The starting design is a 124-residue nanobody modelled against a bacterial Mtc1 family protein.

Target sequence: MAWTWRFEKSDGTETEPALQPEEFPTQGDAESWIGEYWKELLEGGAAQVTLFEDSTKIYGPMSLQADGA

Starting nanobody: QVQLVESGGGLVQAGDSLRVSCAGSGFTFPGKGMGWFRQAPGKEREFVASIDFIEQTNYADSVRGRFTISRDNAESMMYLQMNSLKPEDTAVYYCAAQTYYSDDYDSPSSYDYWGQGTQVTVSS

Computed backbone of the complex, before any changes:
């Protein structure tokens, strides 16, 4: 099983991220990676992310714009 | 060996401010949704505030505008700043963490790890 992120502009079109992740062996690893790097990803032009396990969408799109606190 | 340890509780007067803290260990802190819950004697544990892995926050209506949740991933800490405290805020405050992201941020069942709690008492 490979856990991957799809990186998107705010309109949902795929974009190349400023940081290119590897495939992750677990959901927890994938989520920890976003938790570590989401600010750099946002500054680099990715506005939202969608999580996949292999070809199955698990959740998303999730906005990296952390407003609404 | 996941541990969450609350601190900073105490006795304060109505209108005072207090900051409670949650130290996390035994897990990778970035990527975990975290929350604060509270329980007064004879009542069910109720949601107070949550913060997800990209620092999006949610608050119970009873605390919105008075409480602020924050996190420091480098120190593995979560905080709850409580301003304008009222006697009805008196409770044991628990920090909690999710194993995986869940948008059920206000449900105790969506959190897998819990601390022992810290008492906050607000006298009138």

Every structure and binding verdict here comes from computation, not experiment. Numbering is sequential along each chain rather than by an antibody scheme, and all mutations are in the binder.

In CDR1, T28 and P30 rest on a target helix around S32 and G35. In CDR2, F53 lies against target I34, G35 and M62, while I54 and E55 meet target W38. In CDR3, Y100 touches target Q27 and G28, and Y101 contacts target E31, Y59 and M62. This design is the current lead until a candidate beats it.

Problem: F53 covers target I34, G35 and M62, and Y101 leans on target Y59 and M62. The binder's own Y59 has no steady contact. Should F53G/Y59N/Y101R be avoided?

Solution: Yes, predicted binding drops sharply, and the model cannot place the binder reliably. Removing aromatic rings from around target M62 is a plausible cause, though no mutation is isolated.

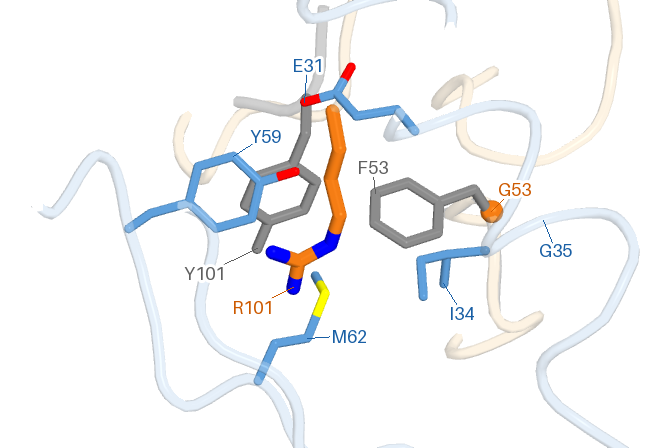
F53G and Y101R overlaid on the lead's pose near target E31, I34, Y59 and M62, with old side chains gray, new ones orange and target residues blue. Only one of the repeated predictions is pictured each time, with dashes for its possible hydrogen bonds; a bond that most other predictions lack is treated as absent in the text.

Problem: P30 touches target G35, and its backbone hydrogen-bonds to target S32. F53 covers target I34 and M62, and Q56 grazes target S63 and Q65. Before P30I/F53L/Q56E goes on the order sheet, does it hurt?

Solution: Yes, modelled binding suffers badly. No dependable pose emerges, so contacts cannot show which mutation is responsible.

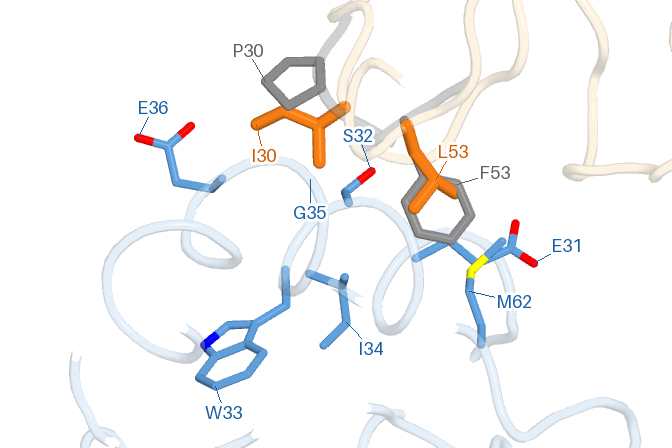
F53L and P30I overlaid on the lead's pose near target S32, I34, G35 and M62.

Problem: Y101 rests against target Y59 and M62, with a hydrogen bond from its backbone to target E31. Frankly, is Y101K bad news?

Solution: Yes, predicted binding falls, and the placement becomes uncertain. A flexible, charged lysine probably replaces the ring's packing poorly, even with a glutamate nearby.

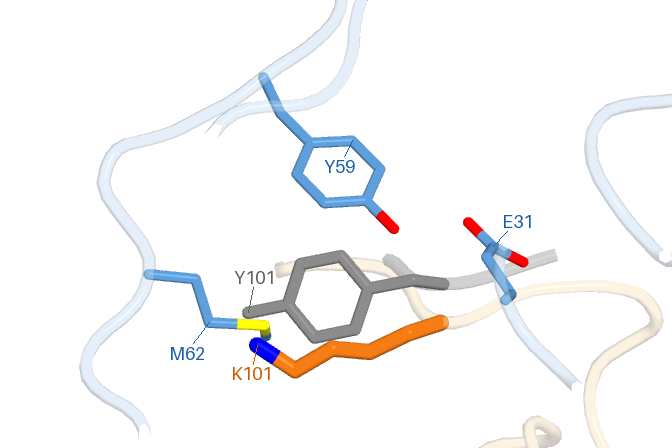
Y101K overlaid on the lead's pose beside target E31, Y59 and M62.

Problem: I54 sits against target W38 and L64, Q56 skims target S63 and Q65, and T57 has no regular partner. Should I54M/Q56M/T57W be avoided?

Solution: Yes, computed binding is far weaker, with no convincing pose. The larger side chains may fit poorly, but their effects cannot be separated.

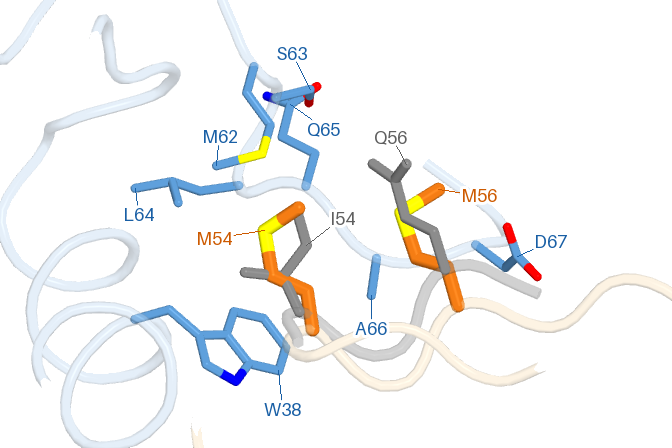
I54M and Q56M beside target W38 and the loop from M62 to D67.

Problem: G31 brushes target E31, S32 and G35, T57 makes no lasting contact, and Y101 meets target E31, Y59 and M62. Before ordering G31K/T57N/Y101W, should we expect harm?

Solution: Yes, predicted binding suffers heavily, and the binder finds no settled position. Added bulk at 31 or 101 could crowd the target surface.

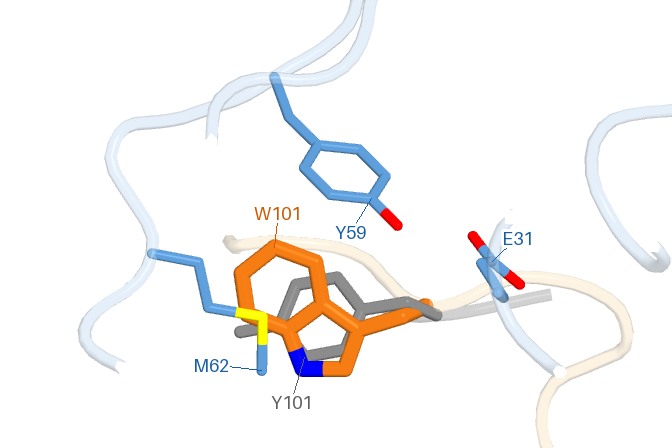
Y101W beside target E31, Y59 and M62.

Problem: Q56 makes only glancing contact with target S63 and Q65. Is Q56L bad news for binding?

Solution: Yes, modelled binding weakens, leaving no trustworthy pose. Leucine's side chain cannot hydrogen-bond, which may matter beside the exposed backbone of a target loop.

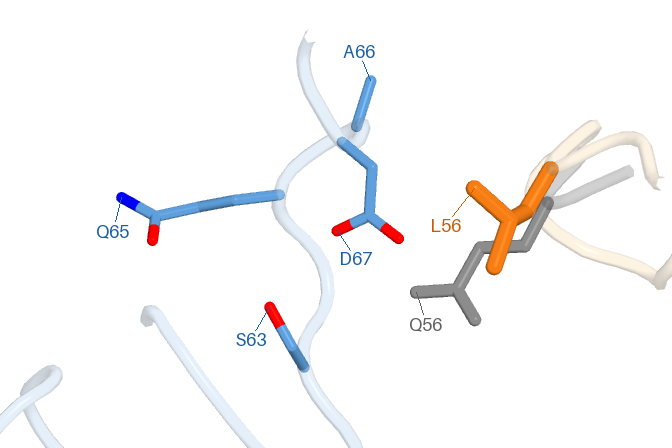
Q56L beside target S63, Q65, A66 and D67.

Problem: The F53 ring lies against target I34, G35 and M62. Should F53L on its own be avoided?

Solution: No, it boosts predicted binding and becomes the current lead. L53 touches target E31, I34 and M62. Leucine stays hydrophobic while taking less room, perhaps letting CDR2 settle closer. The earlier loss with P30I/F53L/Q56E therefore seems to involve the accompanying mutations.

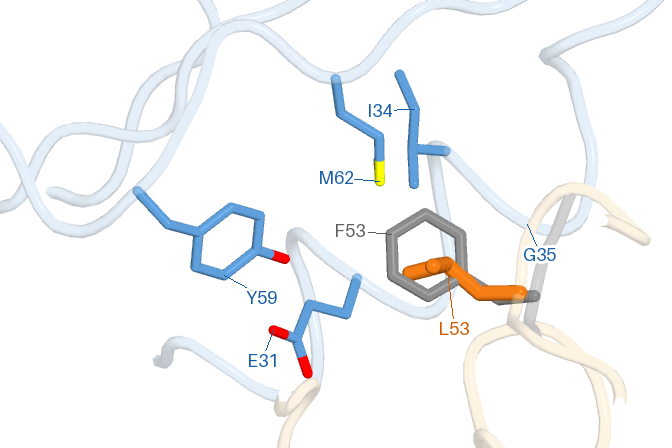
F53L among target E31, I34, G35, Y59 and M62.

Problem: In the current lead, I54 contacts target W38, M62 and L64. Q56 hydrogen-bonds to the target S63 backbone and touches target A66, while Y101 still meets target E31, Y59 and M62. Before I54F/Q56H/Y101F is ordered, does it hurt?

Solution: No, it is predicted to help, and all three mutations carry forward. F54 keeps the old contacts and also reaches target I34 and V49, apparently filling a hydrophobic pocket more fully. H56 lies against target S63 and D67 and hydrogen-bonds to the target Q65 backbone. F101 retains tyrosine's contacts without the hydroxyl. L53 trades its packing for a backbone hydrogen bond to target W38. The gain belongs to the combination.

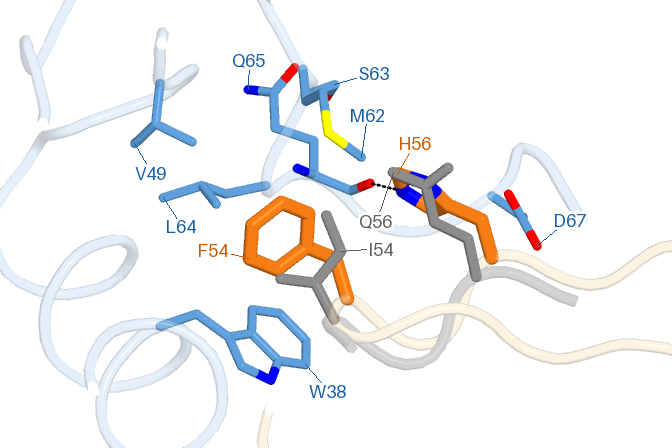
I54F and Q56H among target W38, V49, S63, L64, Q65 and D67.

Problem: F54 occupies the pocket formed by target I34, W38, V49, M62 and L64. Y100 touches target Q27 and G28, and F101 rests on target Y59 and M62. Honestly, is F54Y/Y100R/F101N bad news?

Solution: Yes, computed binding falls steeply, and no reliable pose remains. Polar groups at 54 and 101 may suit their largely hydrophobic surroundings poorly, although the arginine could also contribute.

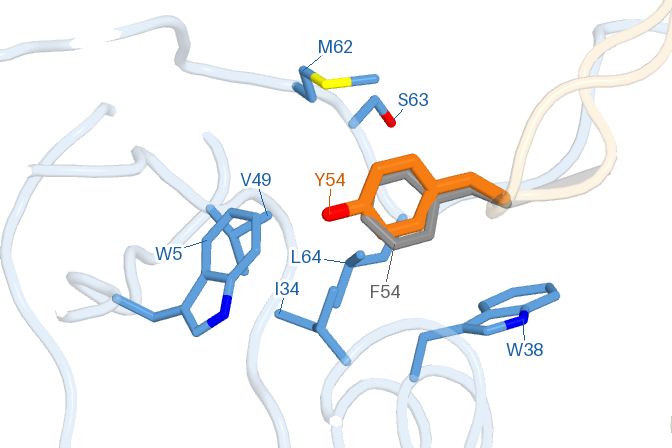
F54Y overlaid on the lead's pose among target I34, W38, V49, M62 and L64.

Problem: H56 contacts target S63 and D67 and bonds to the target Q65 backbone. Should H56K be avoided?

Solution: Yes, predicted binding drops a long way. Yet K56 hydrogen-bonds to the target backbone at S63 and Q65 and forms a salt bridge with target D67. Binder T57 loses its backbone hydrogen bond to that aspartate, but the contacts hardly explain so large a drop. Immobilizing lysine and stripping away its water may cost more than the new bonds repay.

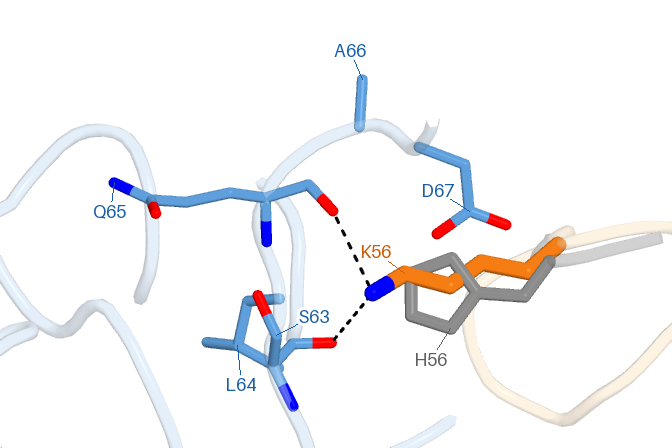
H56K along the target loop from S63 to D67.

Problem: D52 grazes target M62, E55 rests on target W38 and forms a salt bridge with target K39, and Y100 touches target Q27 and G28. Before D52E/E55D/Y100F joins the order, does it hurt?

Solution: Yes, modelled binding suffers greatly. F100 keeps the same partners, E52 has no steady one, and D55 loses the salt bridge, probably because aspartate is shorter. Binder L53 gains contact with target M62, but both it and T57 lose backbone hydrogen bonds. Even conservative mutations can be costly together.

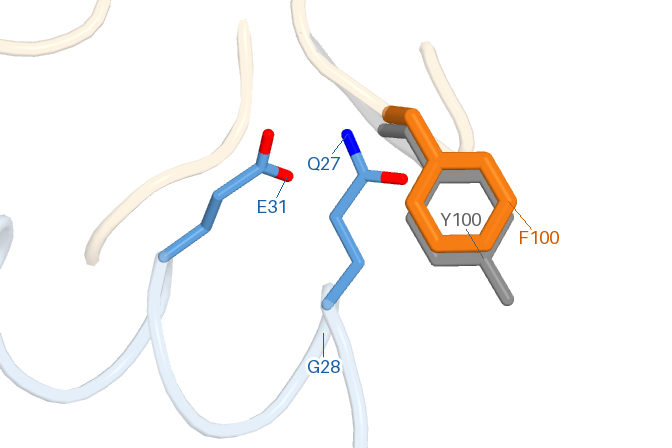
Y100F beside target Q27, G28 and E31.

Problem: P30 now touches target G35 and E36, Y100 lies on target Q27 and G28, and Y105 has no stable contact. Is P30A/Y100N/Y105M bad news?

Solution: No, good news: predicted binding rises, and this candidate becomes the current lead. A30 keeps target G35, while N100 keeps target Q27 and adds a hydrogen bond to target E31. M105 has no steady partner, and L53 regains target M62. An amide donating to a carboxylate is an appealing explanation, but Y100N is not tested alone.

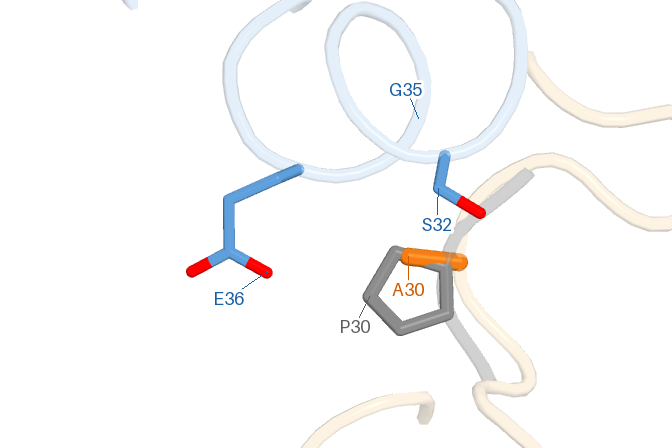
P30A beside target S32, G35 and E36.

Problem: Binder K32 brushes target S32, F54 fills the hydrophobic pocket, and N100 touches target Q27 and bonds to target E31. Should K32E/F54V/N100D be avoided?

Solution: Yes, computed binding plunges. E32 makes no steady contact, V54 falls short of target I34 and V49, and D100 puts a negative charge beside target E31. Nearby contacts shift too, with L53 and F101 both leaving target M62. An underfilled pocket and charge repulsion are both likely contributors.

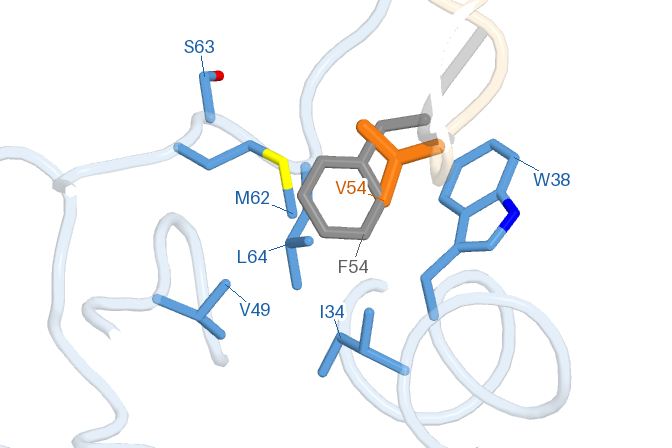
F54V among target I34, W38, V49, M62 and L64.

Problem: E55 lies on target W38 and pairs with target K39. Before E55Q goes on the order sheet, does it hurt?

Solution: Yes, predicted binding suffers. Q55 still touches target W38, but the salt bridge disappears, and L53 loses its hold on target W38 and M62. Glutamine is about the same size as glutamate, so the charge probably matters.

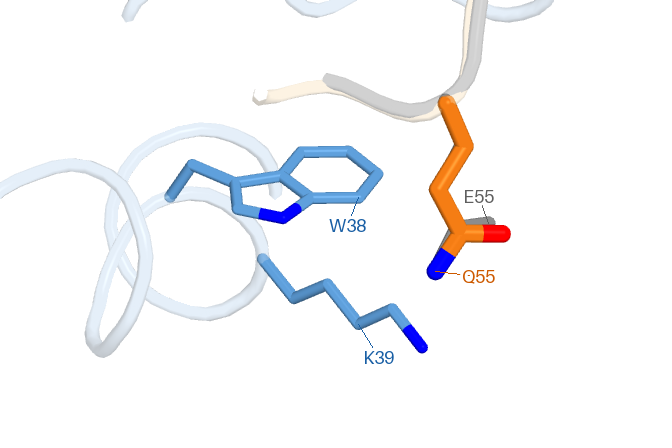
E55Q beside target W38 and K39.

Problem: F54 sits in the pocket beside target W38, E55 pairs with target K39, and F101 meets target E31, Y59 and M62. Plainly put, is F54W/E55L/F101Y bad news?

Solution: Yes, modelled binding is much weaker, and the pose is unresolved. Tryptophan may overfill the pocket, and leucine cannot form a salt bridge. Tyrosine at 101 is less suspect, since earlier leads carry it.

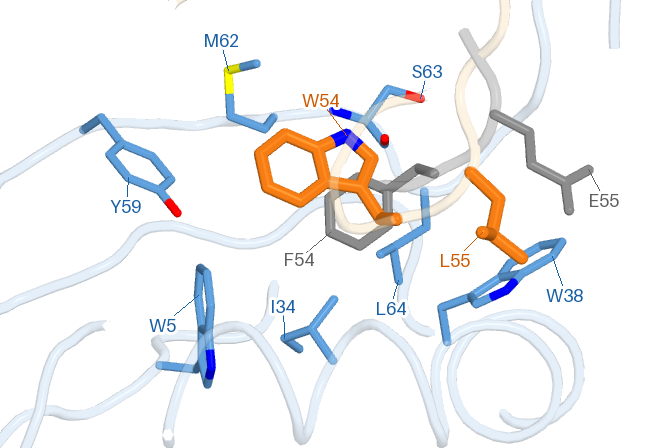
F54W and E55L near target I34, W38, Y59, M62 and L64.

Problem: G31 skims target E31, S32 and G35, F54 reaches into the pocket toward target V49, and T57 lightly contacts target D67. Should G31W/F54Y/T57I be avoided?

Solution: Yes, expected binding drops severely, with no clear placement. Tryptophan may collide with the helix, or the tyrosine hydroxyl may be buried without a partner.

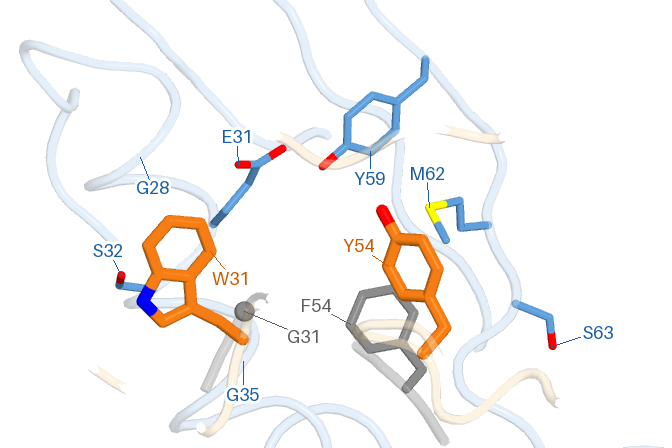
F54Y and G31W overlaid on the lead's pose near target E31, S32, G35 and M62.

Problem: A30 touches target G35, F54 fills the hydrophobic pocket, and N100 contacts target Q27 and E31. Before ordering A30G/F54Y/N100K, should we expect harm?

Solution: Yes, predicted binding is far poorer, and the model offers no firm pose. Glycine may loosen CDR1, and lysine may not reproduce asparagine's fit. Every candidate containing F54Y fares badly, though it always comes with other mutations.

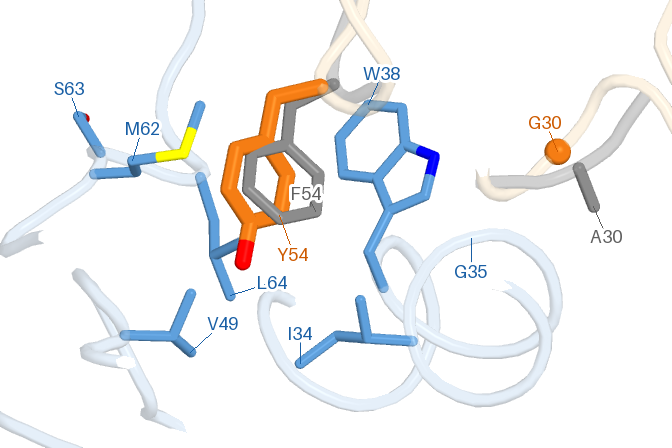
F54Y and A30G overlaid on the lead's pose near target I34, G35, W38, V49 and L64.

The best design overall carries P30A/F53L/I54F/Q56H/Y100N/Y101F/Y105M. It is predicted to bind far better than the start, with a confidently modelled interface.

Final nanobody: QVQLVESGGGLVQAGDSLRVSCAGSGFTFAGKGMGWFRQAPGKEREFVASIDLFEHTNYADSVRGRFTISRDNAESMMYLQMNSLKPEDTAVYYCAAQTNFSDDMDSPSSYDYWGQGTQVTVSS

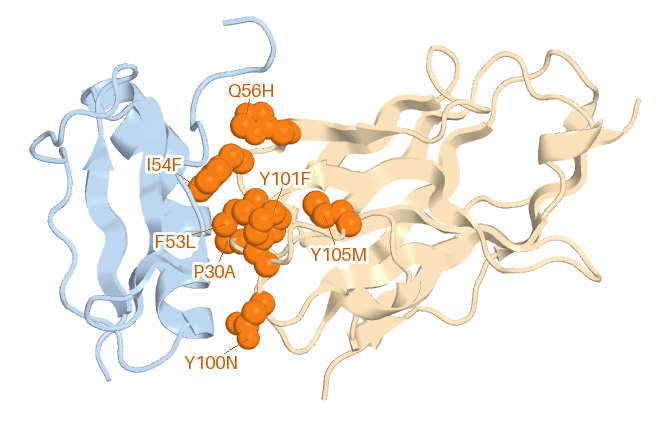
The whole final complex, with the target pale blue, the binder pale orange and side chains that differ from the start as orange spheres.

The predictions favor a hydrophobic center with well-placed polar contacts around it. At the center, they favor phenylalanine at binder position 54, in the pocket of target I34, W38, V49, M62 and L64. Beside it they prefer leucine to phenylalanine at 53, and accept phenylalanine or tyrosine at 101 against target Y59 and M62.

Around the edge, they favor glutamate at 55 to reach target K39, histidine at 56 along the target loop, and asparagine at 100 to bond with target E31. Alanine at 30 suffices against target G35. Single mutations support the choices at 53, 55 and 56, while the other final choices rest on combinations.

The predictions argue against lysine at 56 or 101, leucine at 56, and removing the charge at 55. More tentatively, they discourage bulk at 31, a smaller, larger or more polar replacement for F54, a shorter acid at 55, and a negative charge at 100.